The target is prefoldin subunit beta, a component of a chaperone that captures unfolded proteins. Its binding site combines a helical surface with a neighbouring beta strand and the loops around it.

Target sequence: MEQQLQSIVQELQIIRGQIQSLTAQFNEVSLTIEALNNQSPDRSVYRALGGVLLEVEDRESLANDLASTKETLETHLSNLNEREEELRDQYKVATENAD

The starting design is a minibinder of 84 residues: SDLKIKSLVIESREVDENGVAEIIATVTAEDGRSVTLEIVGKNSDPNGNFGRAWIIVDYPDEDDPDNEFTADEIYQAYQAVQAQ

Folding the sequences together gives this model.
């Protein structure tokens, strides 16, 4: 009983951490898409990663990849939100059985 | 080559609760060249440095190729913005 509740809480913490991480990625991708749409298509774009700066050759391809990434993140977030709801329901049942 | 920065102005800085930032900064070199960087990135260390970022480069006079910065100069400008 106490171990069951501890297990549910541990999994909830993991799921909530994953939701927080993917939400941040979703917001970053959304801001980047918005920024690209507000600029002339002739503007140079760079990727800064680990102390390296890489110039983006094809902005249209980047925009398409970001849109695809955004859709993938939405799907993962939806699945994680469903899992969180399942775990919350399990917690509710477990606490009702405890008392 | 070494970029000689005359001025650096943070036009805007917004950071959300997850550490995702949007920074708009204008860097002016001592030779008069100017660039505006729009940076979208996320903090990845406790000192506030970005672990990754997208950098969109905008020039005030887009028809003058002499106003452009090299990739090395963009990197130096980006580093200067991060040091703020």
């Amino acid at each position: 009983m106490e171990q069951q509740l501890q297990s549910i809480v541990q999994e909830l913490q993991i799921i909530r951490g994953q939701i927080q991480s993917l939400t941040a990625q979703f917001n970053e991708v959304s801001l980047t898409i918005e920024a690209l749409n507000n600029q002339s298509p002739d503007r140079s774009v760079y990727r800064a990663l680990g102390g390296v700066l890489l110039e983006v050759e094809d902005r249209e391809s980047l925009a398409n990849d970001l849109a695809s990434t955004k859709e993938t993140l939405e799907t993962h977030l939806s699945n994680l939100n469903e899992r969180e709801e399942e775990l919350r329901d399990q917690y509710k049942v477990a606490t009702e059985n405890a008392d | 080559s070494d970029l000689k920065i005359k001025s650096l102005v943070i036009e805007s800085r917004e950071v959300d609760e997850n550490g995702v930032a949007e920074i708009i900064a204008t860097v002016t070199a001592e030779d008069g060249r100017s660039v505006t960087l729009e940076i979208v990135g996320k903090n990845s260390d406790p000192n506030g440095n970005f672990g990754r970022a997208w950098i969109i480069v905008d020039y005030p006079d887009e028809d003058d190729p002499d106003n452009e910065f090299t990739a090395d100069e963009i990197y130096q400008a980006y580093q200067a913005v991060q040091a703020q």

All structures and effects on binding described here are predictions, and none has been measured. In the starting model, the binder's fourth strand pairs with the target's strand through backbone hydrogen bonds, joining binder Ala53, Ile55 and Val57 to target Ala48, Tyr46 and Ser44, respectively. The binder's second and third strands face the target helix, while its own helix lies against target Tyr46, Ala48 and Leu53. Each trial makes substitutions in the baseline, meaning the best binder so far.

Trial 1 combines Val40Ala with Ile55Val, and predicted affinity is lower. In the baseline, Val40 on the binder's third strand rests against target Glu28 and Leu31, while Ile55 takes part in the strand pairing. Both substitutions remove nonpolar bulk, which may loosen packing, but the variant has no reliable modelled pose with which to check this. Neither is kept.

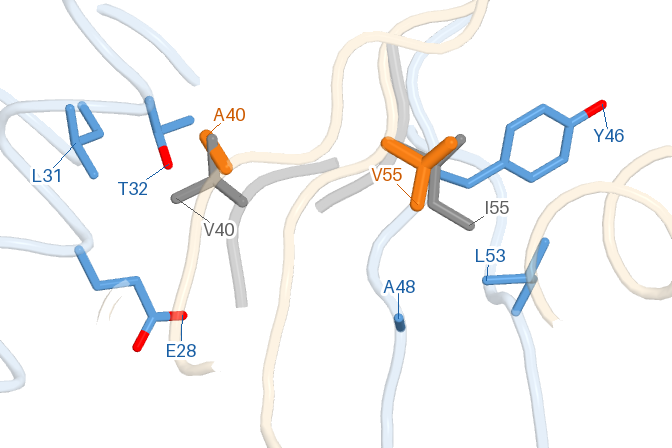
Ile55Val and Val40Ala, with old side chains in gray, new ones in orange and target residues, including Glu28, Leu31 and Tyr46, in blue. Here and below, any dashes link polar atoms that lie close in one sampled model; a bond that most other predictions lack is treated as absent in the text.

Trial 2 makes the single substitution Ile56Phe, and predicted affinity is much higher. From the fourth strand, isoleucine reaches Ala35, Leu36, Gln39 and Val45, between the target's helix and strand. Phenylalanine keeps these partners and adds target Thr32, while the backbone of binder Val57 gains a hydrogen bond to target Gln39. The larger ring probably fills this mostly nonpolar pocket more completely. This variant becomes the baseline.

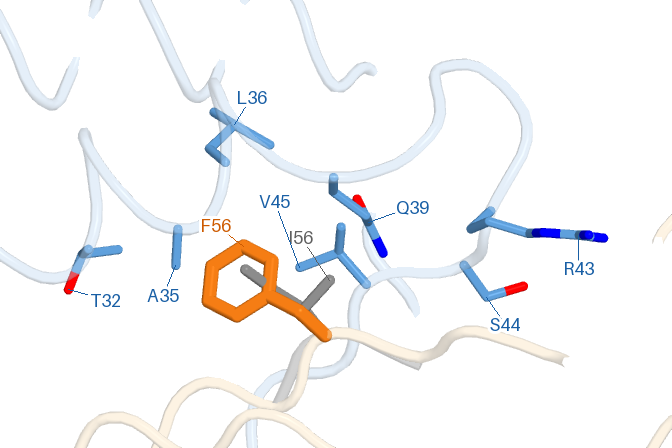
Ile56Phe among target Thr32, Ala35, Leu36, Gln39 and Val45.

In trial 3, Lys42Leu and Trp54Asn together lower predicted affinity. On the third strand, leucine settles against target Ala24 and Glu28, which lysine only grazed. On the fourth, tryptophan lay against target Thr32, Arg47 and Leu62; asparagine keeps Thr32 and hydrogen-bonds to Arg47 but no longer reaches Leu62. Losing the broad aromatic surface plausibly outweighs the new contacts, although the two effects cannot be separated. The baseline stands.

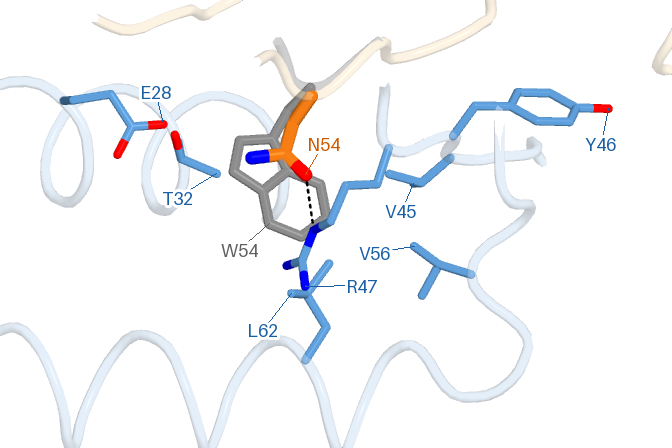
Trp54Asn with target Thr32, Arg47 and Leu62.

Trial 4 tests Val20Tyr, which gives much lower predicted affinity. Valine on the second strand sits against target Ala24 and Glu28. Tyrosine trades Ala24 for Leu31 and hydrogen-bonds to the Glu28 backbone, but binder Val40 loses its contact with Leu31, and binder Asp16 its hydrogen bond to target Asn27. The ring seems too large to fit without disturbing its neighbours, and valine stays.

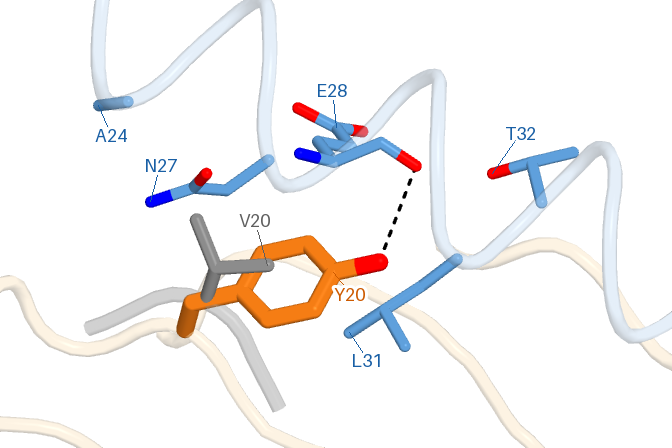
Val20Tyr beside target Ala24, Asn27, Glu28 and Leu31.

Trial 5 pairs Phe56Ile with Asp58Glu. Predicted affinity is much lower. Binder position 56 gives up target Thr32 and Gln39, whereas glutamate at 58, further along the strand, preserves aspartate's salt bridge to target Arg43. Because the first substitution reverses trial 2, loss of the ring is the likely cause. The pair is discarded.

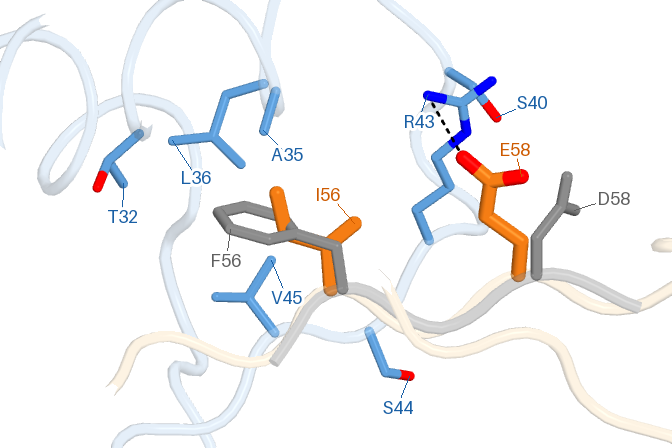
Phe56Ile and Asp58Glu with target Thr32, Ala35, Leu36, Arg43 and Val45.

With Asp58Trp, in trial 6, predicted affinity is lower. Tryptophan lies against target Asn38 and Gln39 but cannot form the salt bridge to Arg43, and binder Val57 loses its backbone pairing with target Ser44. The added surface apparently does not repay these polar interactions, so aspartate remains.

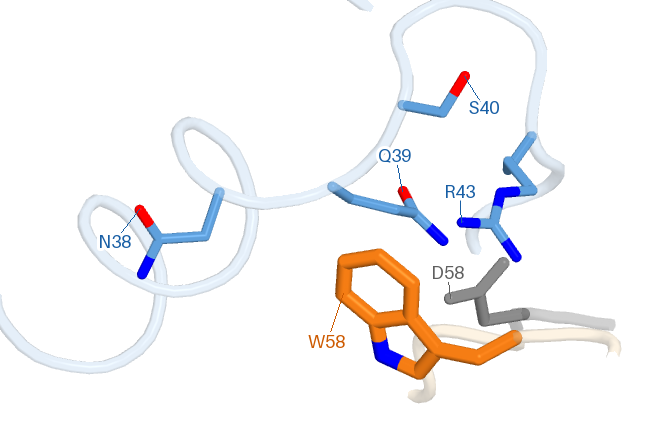
Asp58Trp near target Asn38, Gln39 and Arg43.

Trial 7 introduces Ile55Tyr and Asp58Glu, and predicted affinity is much lower. The original residues provide a backbone hydrogen bond to target Tyr46 and the salt bridge to Arg43. The variant cannot be placed on the target with confidence, so its contacts are unknown, and crowding of the paired strands by tyrosine is only a possibility. The baseline is unchanged.

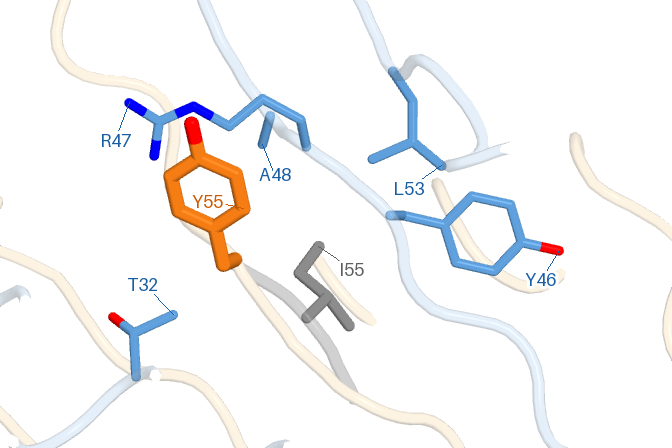
Ile55Tyr, with the variant laid onto the baseline's pose, near target Tyr46, Ala48 and Leu53.

Arg52Ser and Phe56Val, the substitutions of trial 8, yield lower predicted affinity. Arginine on the fourth strand formed a salt bridge with target Glu28 and leaned on Arg47, while serine hardly reaches either. Binder Lys42 takes up a salt bridge to Glu28, perhaps compensating. Valine at 56 loses target Thr32 and Leu36, consistent with an underfilled pocket, though either substitution could contribute. Neither is carried forward.

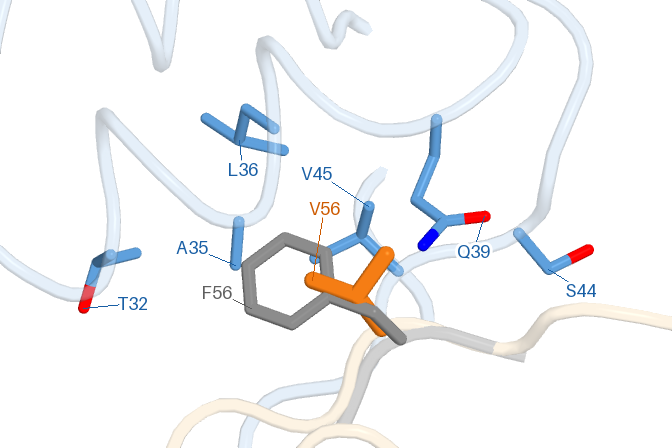
Phe56Val among target Thr32, Ala35, Leu36, Gln39 and Val45.

Trial 9 combines Glu62Asn with Tyr75Ile and leaves predicted affinity about the same. In a binder loop, Asn62 makes a backbone hydrogen bond with target Arg43, which glutamate only brushed. On the binder helix, Ile75 keeps contact with target Leu53 but lacks tyrosine's hydrogen bond to the backbone of target Gly51. These changes may be minor or may cancel, and the baseline is retained.

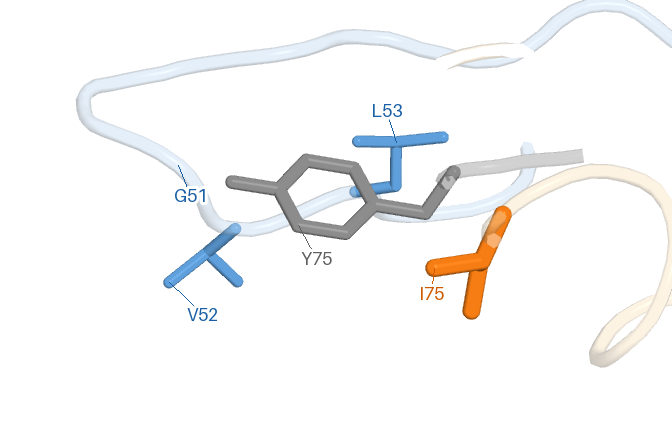
Tyr75Ile beside target Gly51, Val52 and Leu53.

Trial 10 makes Val40Thr alone, and predicted affinity is much lower. Threonine has nearly the shape of valine, touches the same target residues, Leu31 and Thr32, and even adds a hydrogen bond to Thr32. The contacts therefore do not explain the loss. One reasonable inference is that burying a hydroxyl beside leucine costs more in lost hydration than the new bond returns. Valine is kept.

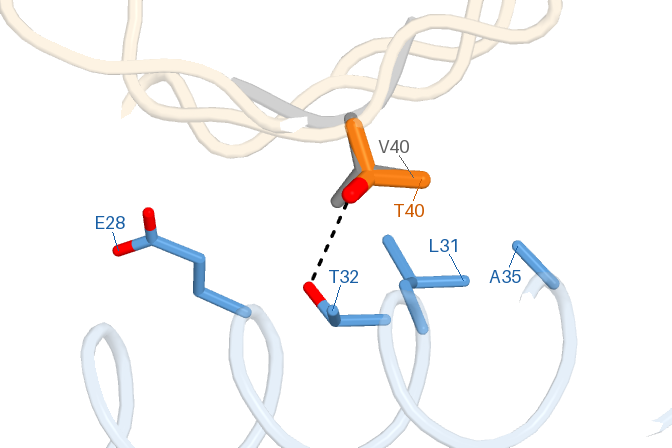
Val40Thr with target Glu28, Leu31, Thr32 and Ala35.

In trial 11, Asn18Tyr accompanies Arg52Trp, and the result is much lower predicted affinity. In the binder loop at 18, tyrosine exchanges a hydrogen bond to target Gln20 for contact with Thr23 and Asn27, keeping Ala24. Tryptophan at 52 touches target Glu28 without arginine's salt bridge, and binder Asp16, Val20 and Glu38 each lose contact with part of the target helix. This trial alone cannot apportion the loss, and the variant is set aside.

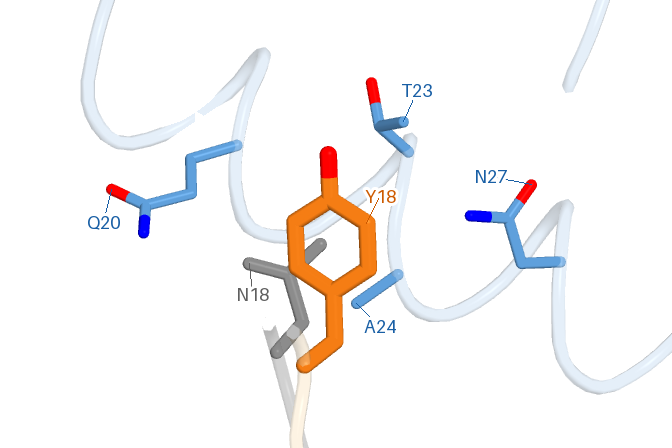
Asn18Tyr beside target Gln20, Thr23, Ala24 and Asn27.

Trial 12 pairs Asn18Tyr with Tyr75Leu, and predicted affinity is higher. Tyrosine again gives up asparagine's hydrogen bond, this time lying across target Gln20, Thr23 and Ala24, where the small alanine may leave room for a flat ring. Leucine at 75 holds target Leu53 without the bond to Gly51. Neither substitution can take sole credit, but the result casts suspicion on Arg52Trp in trial 11. Both Tyr18 and Leu75 enter the baseline.

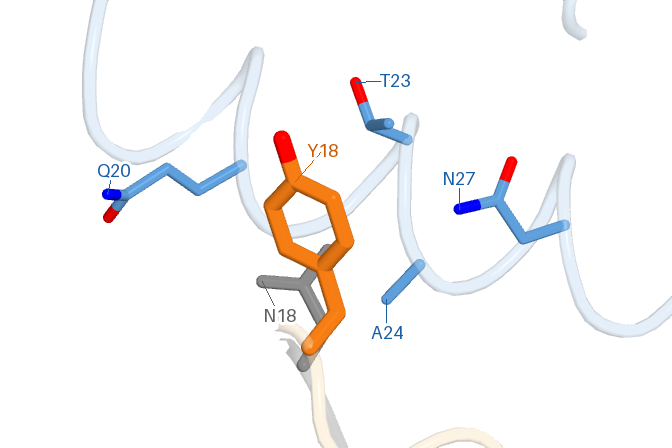
Asn18Tyr with target Gln20, Thr23, Ala24 and Asn27.

Trial 13 tests Val40Tyr with Tyr59Glu. Predicted affinity comes out much lower. Tyrosine at 40 leaves target Leu31 for Ala35, which binder Glu38 no longer touches. In the loop after the binder's fourth strand, position 59 shifts from target Arg43 to Asp42, bringing like charges together. Both poor fit and repulsion could contribute, and the baseline stands.

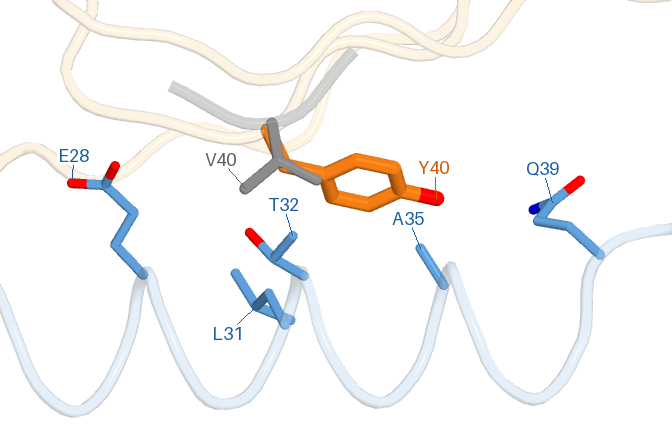
Val40Tyr near target Leu31, Thr32 and Ala35.

Glu22Val and Val40Ser, in trial 14, make predicted affinity much lower. Valine at 22, on the second strand, gains a contact with target Leu31 that glutamate scarcely made. Serine at 40 largely withdraws from that leucine, and binder Phe56 loses target Thr32. Read with trial 10, this suggests that a nearby nonpolar contact cannot make up for a polar residue at 40. Both substitutions are dropped.

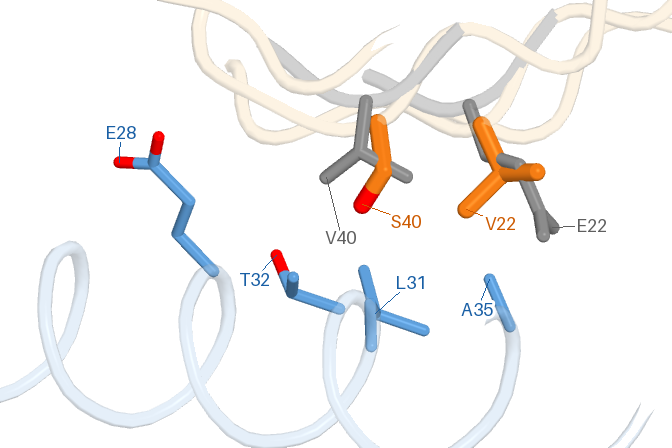
Val40Ser and Glu22Val with target Glu28, Leu31, Thr32 and Ala35.

Trial 15 combines Arg52Trp and Glu62Asp, and predicted affinity is lower. Arginine rested against target Arg47, whereas tryptophan only skims Ala48. The shorter aspartate at 62 also loses most of glutamate's contact with target Arg43. A large ring with little to cover may be unfavourable, although its effect is not isolated. The baseline is retained.

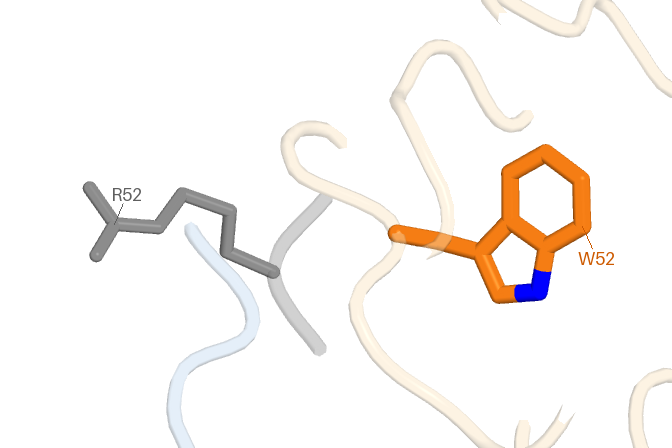
Arg52Trp, with the old binder laid onto the new pose and no target residue close enough to be drawn.

Trial 16 introduces Arg52Asp, with essentially no change in predicted affinity. The baseline arginine touches target Arg47, but at the price of placing two positive charges close together. Aspartate gives up both the contact and the repulsion and meets target Leu49 instead, apparently an even exchange. Arginine stays, although its positive charge seems dispensable.

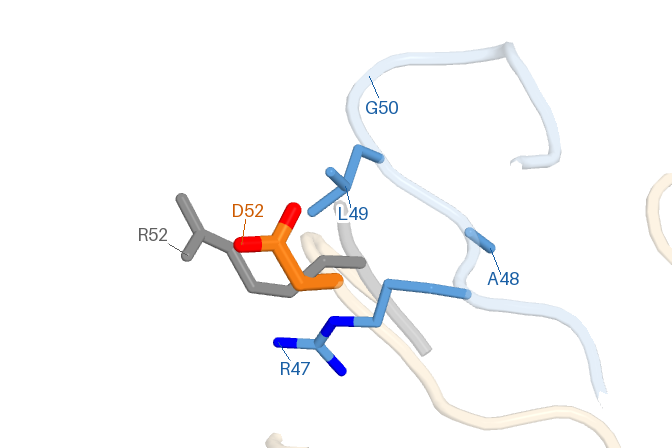
Arg52Asp near target Arg47, Ala48, Leu49 and Gly50.

After Lys42Asn and Leu75Ser in trial 17, predicted affinity is about the same. The new side chains draw back from target Ala24 and Leu53, respectively. Binder Ile74 also loses Leu53, but binder Ile55 and Tyr78 now reach it, so neighbouring residues may compensate by covering this nonpolar patch. The substitutions are not adopted.

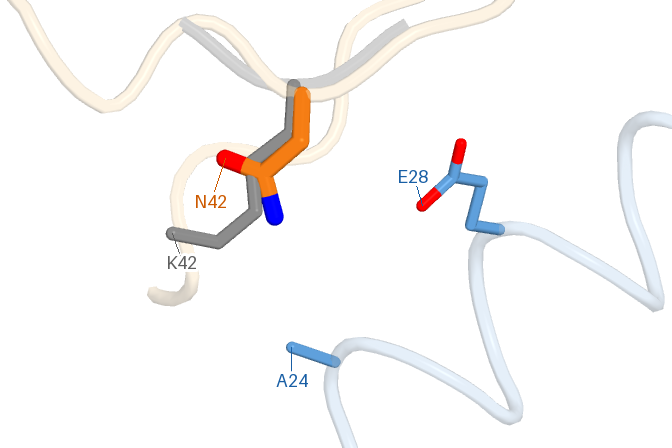
Lys42Asn beside target Ala24 and Glu28.

Trial 18 joins Val40Tyr to Val57Gln and gives much lower predicted affinity. Tyrosine keeps target Leu31 this time, but again takes over Ala35 from binder Glu38. Glutamine at 57 still hydrogen-bonds to target Gln39 and Ser44, yet loses valine's backbone pairing with Ser44 and its packing against Ser44 and Tyr46. Crowding at the helix and a weakened strand pairing are both plausible causes. Both valines remain.

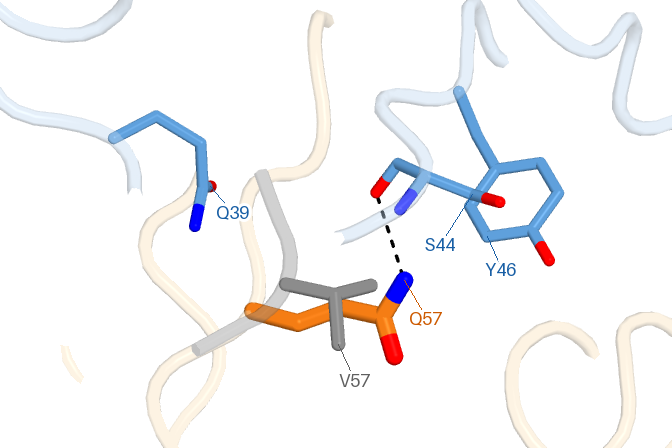
Val57Gln with target Gln39, Ser44 and Tyr46.

Trial 19 makes Glu68Asp, and predicted affinity is practically unchanged. Glutamate in this binder loop only grazes target Arg43, and aspartate has no consistent contact with the target. Shortening a peripheral side chain while keeping its charge probably alters little, and the baseline stands.

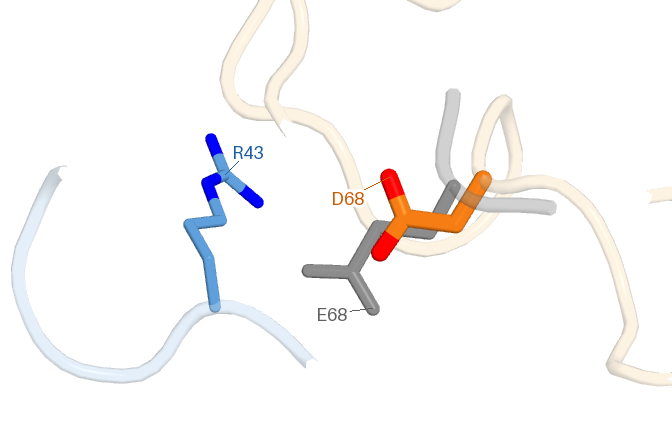
Glu68Asp with target Arg43.

The best design overall is that of trial 12. It carries Asn18Tyr, Ile56Phe and Tyr75Leu, has a confidently modelled interface, and shows much higher predicted affinity than the start.

Final sequence: SDLKIKSLVIESREVDEYGVAEIIATVTAEDGRSVTLEIVGKNSDPNGNFGRAWIFVDYPDEDDPDNEFTADEILQAYQAVQAQ

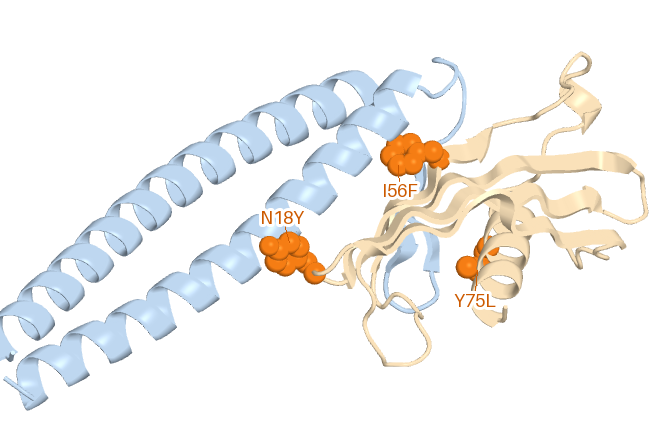
The final complex, with the target in pale blue, the binder in pale orange and the side chains that differ from the start as orange spheres.

For this target, the predictions favour a binder that pairs its backbone at positions 53, 55 and 57 with the target strand and supports that pairing with closely fitted nonpolar side chains. The clearest preferences are for phenylalanine at 56, filling the pocket between the target's helix and strand, and for compact valines at 20 and 40 against the helix. Aspartate at 58, near target Arg43, is preferred to tryptophan. With less certainty, because the evidence comes from paired substitutions, the predictions also favour binder Trp54, Ile55 and Val57, and Tyr18 together with Leu75. Binder positions 42, 62, 68 and 75 appear to accept some variety, and 52 accepts either charge. The changes to avoid, according to the models, are a smaller residue at 56, a polar one at 40, and bulky rings at 20 and probably at 40, 52 and 55, even when the new side chain brings an extra contact or hydrogen bond.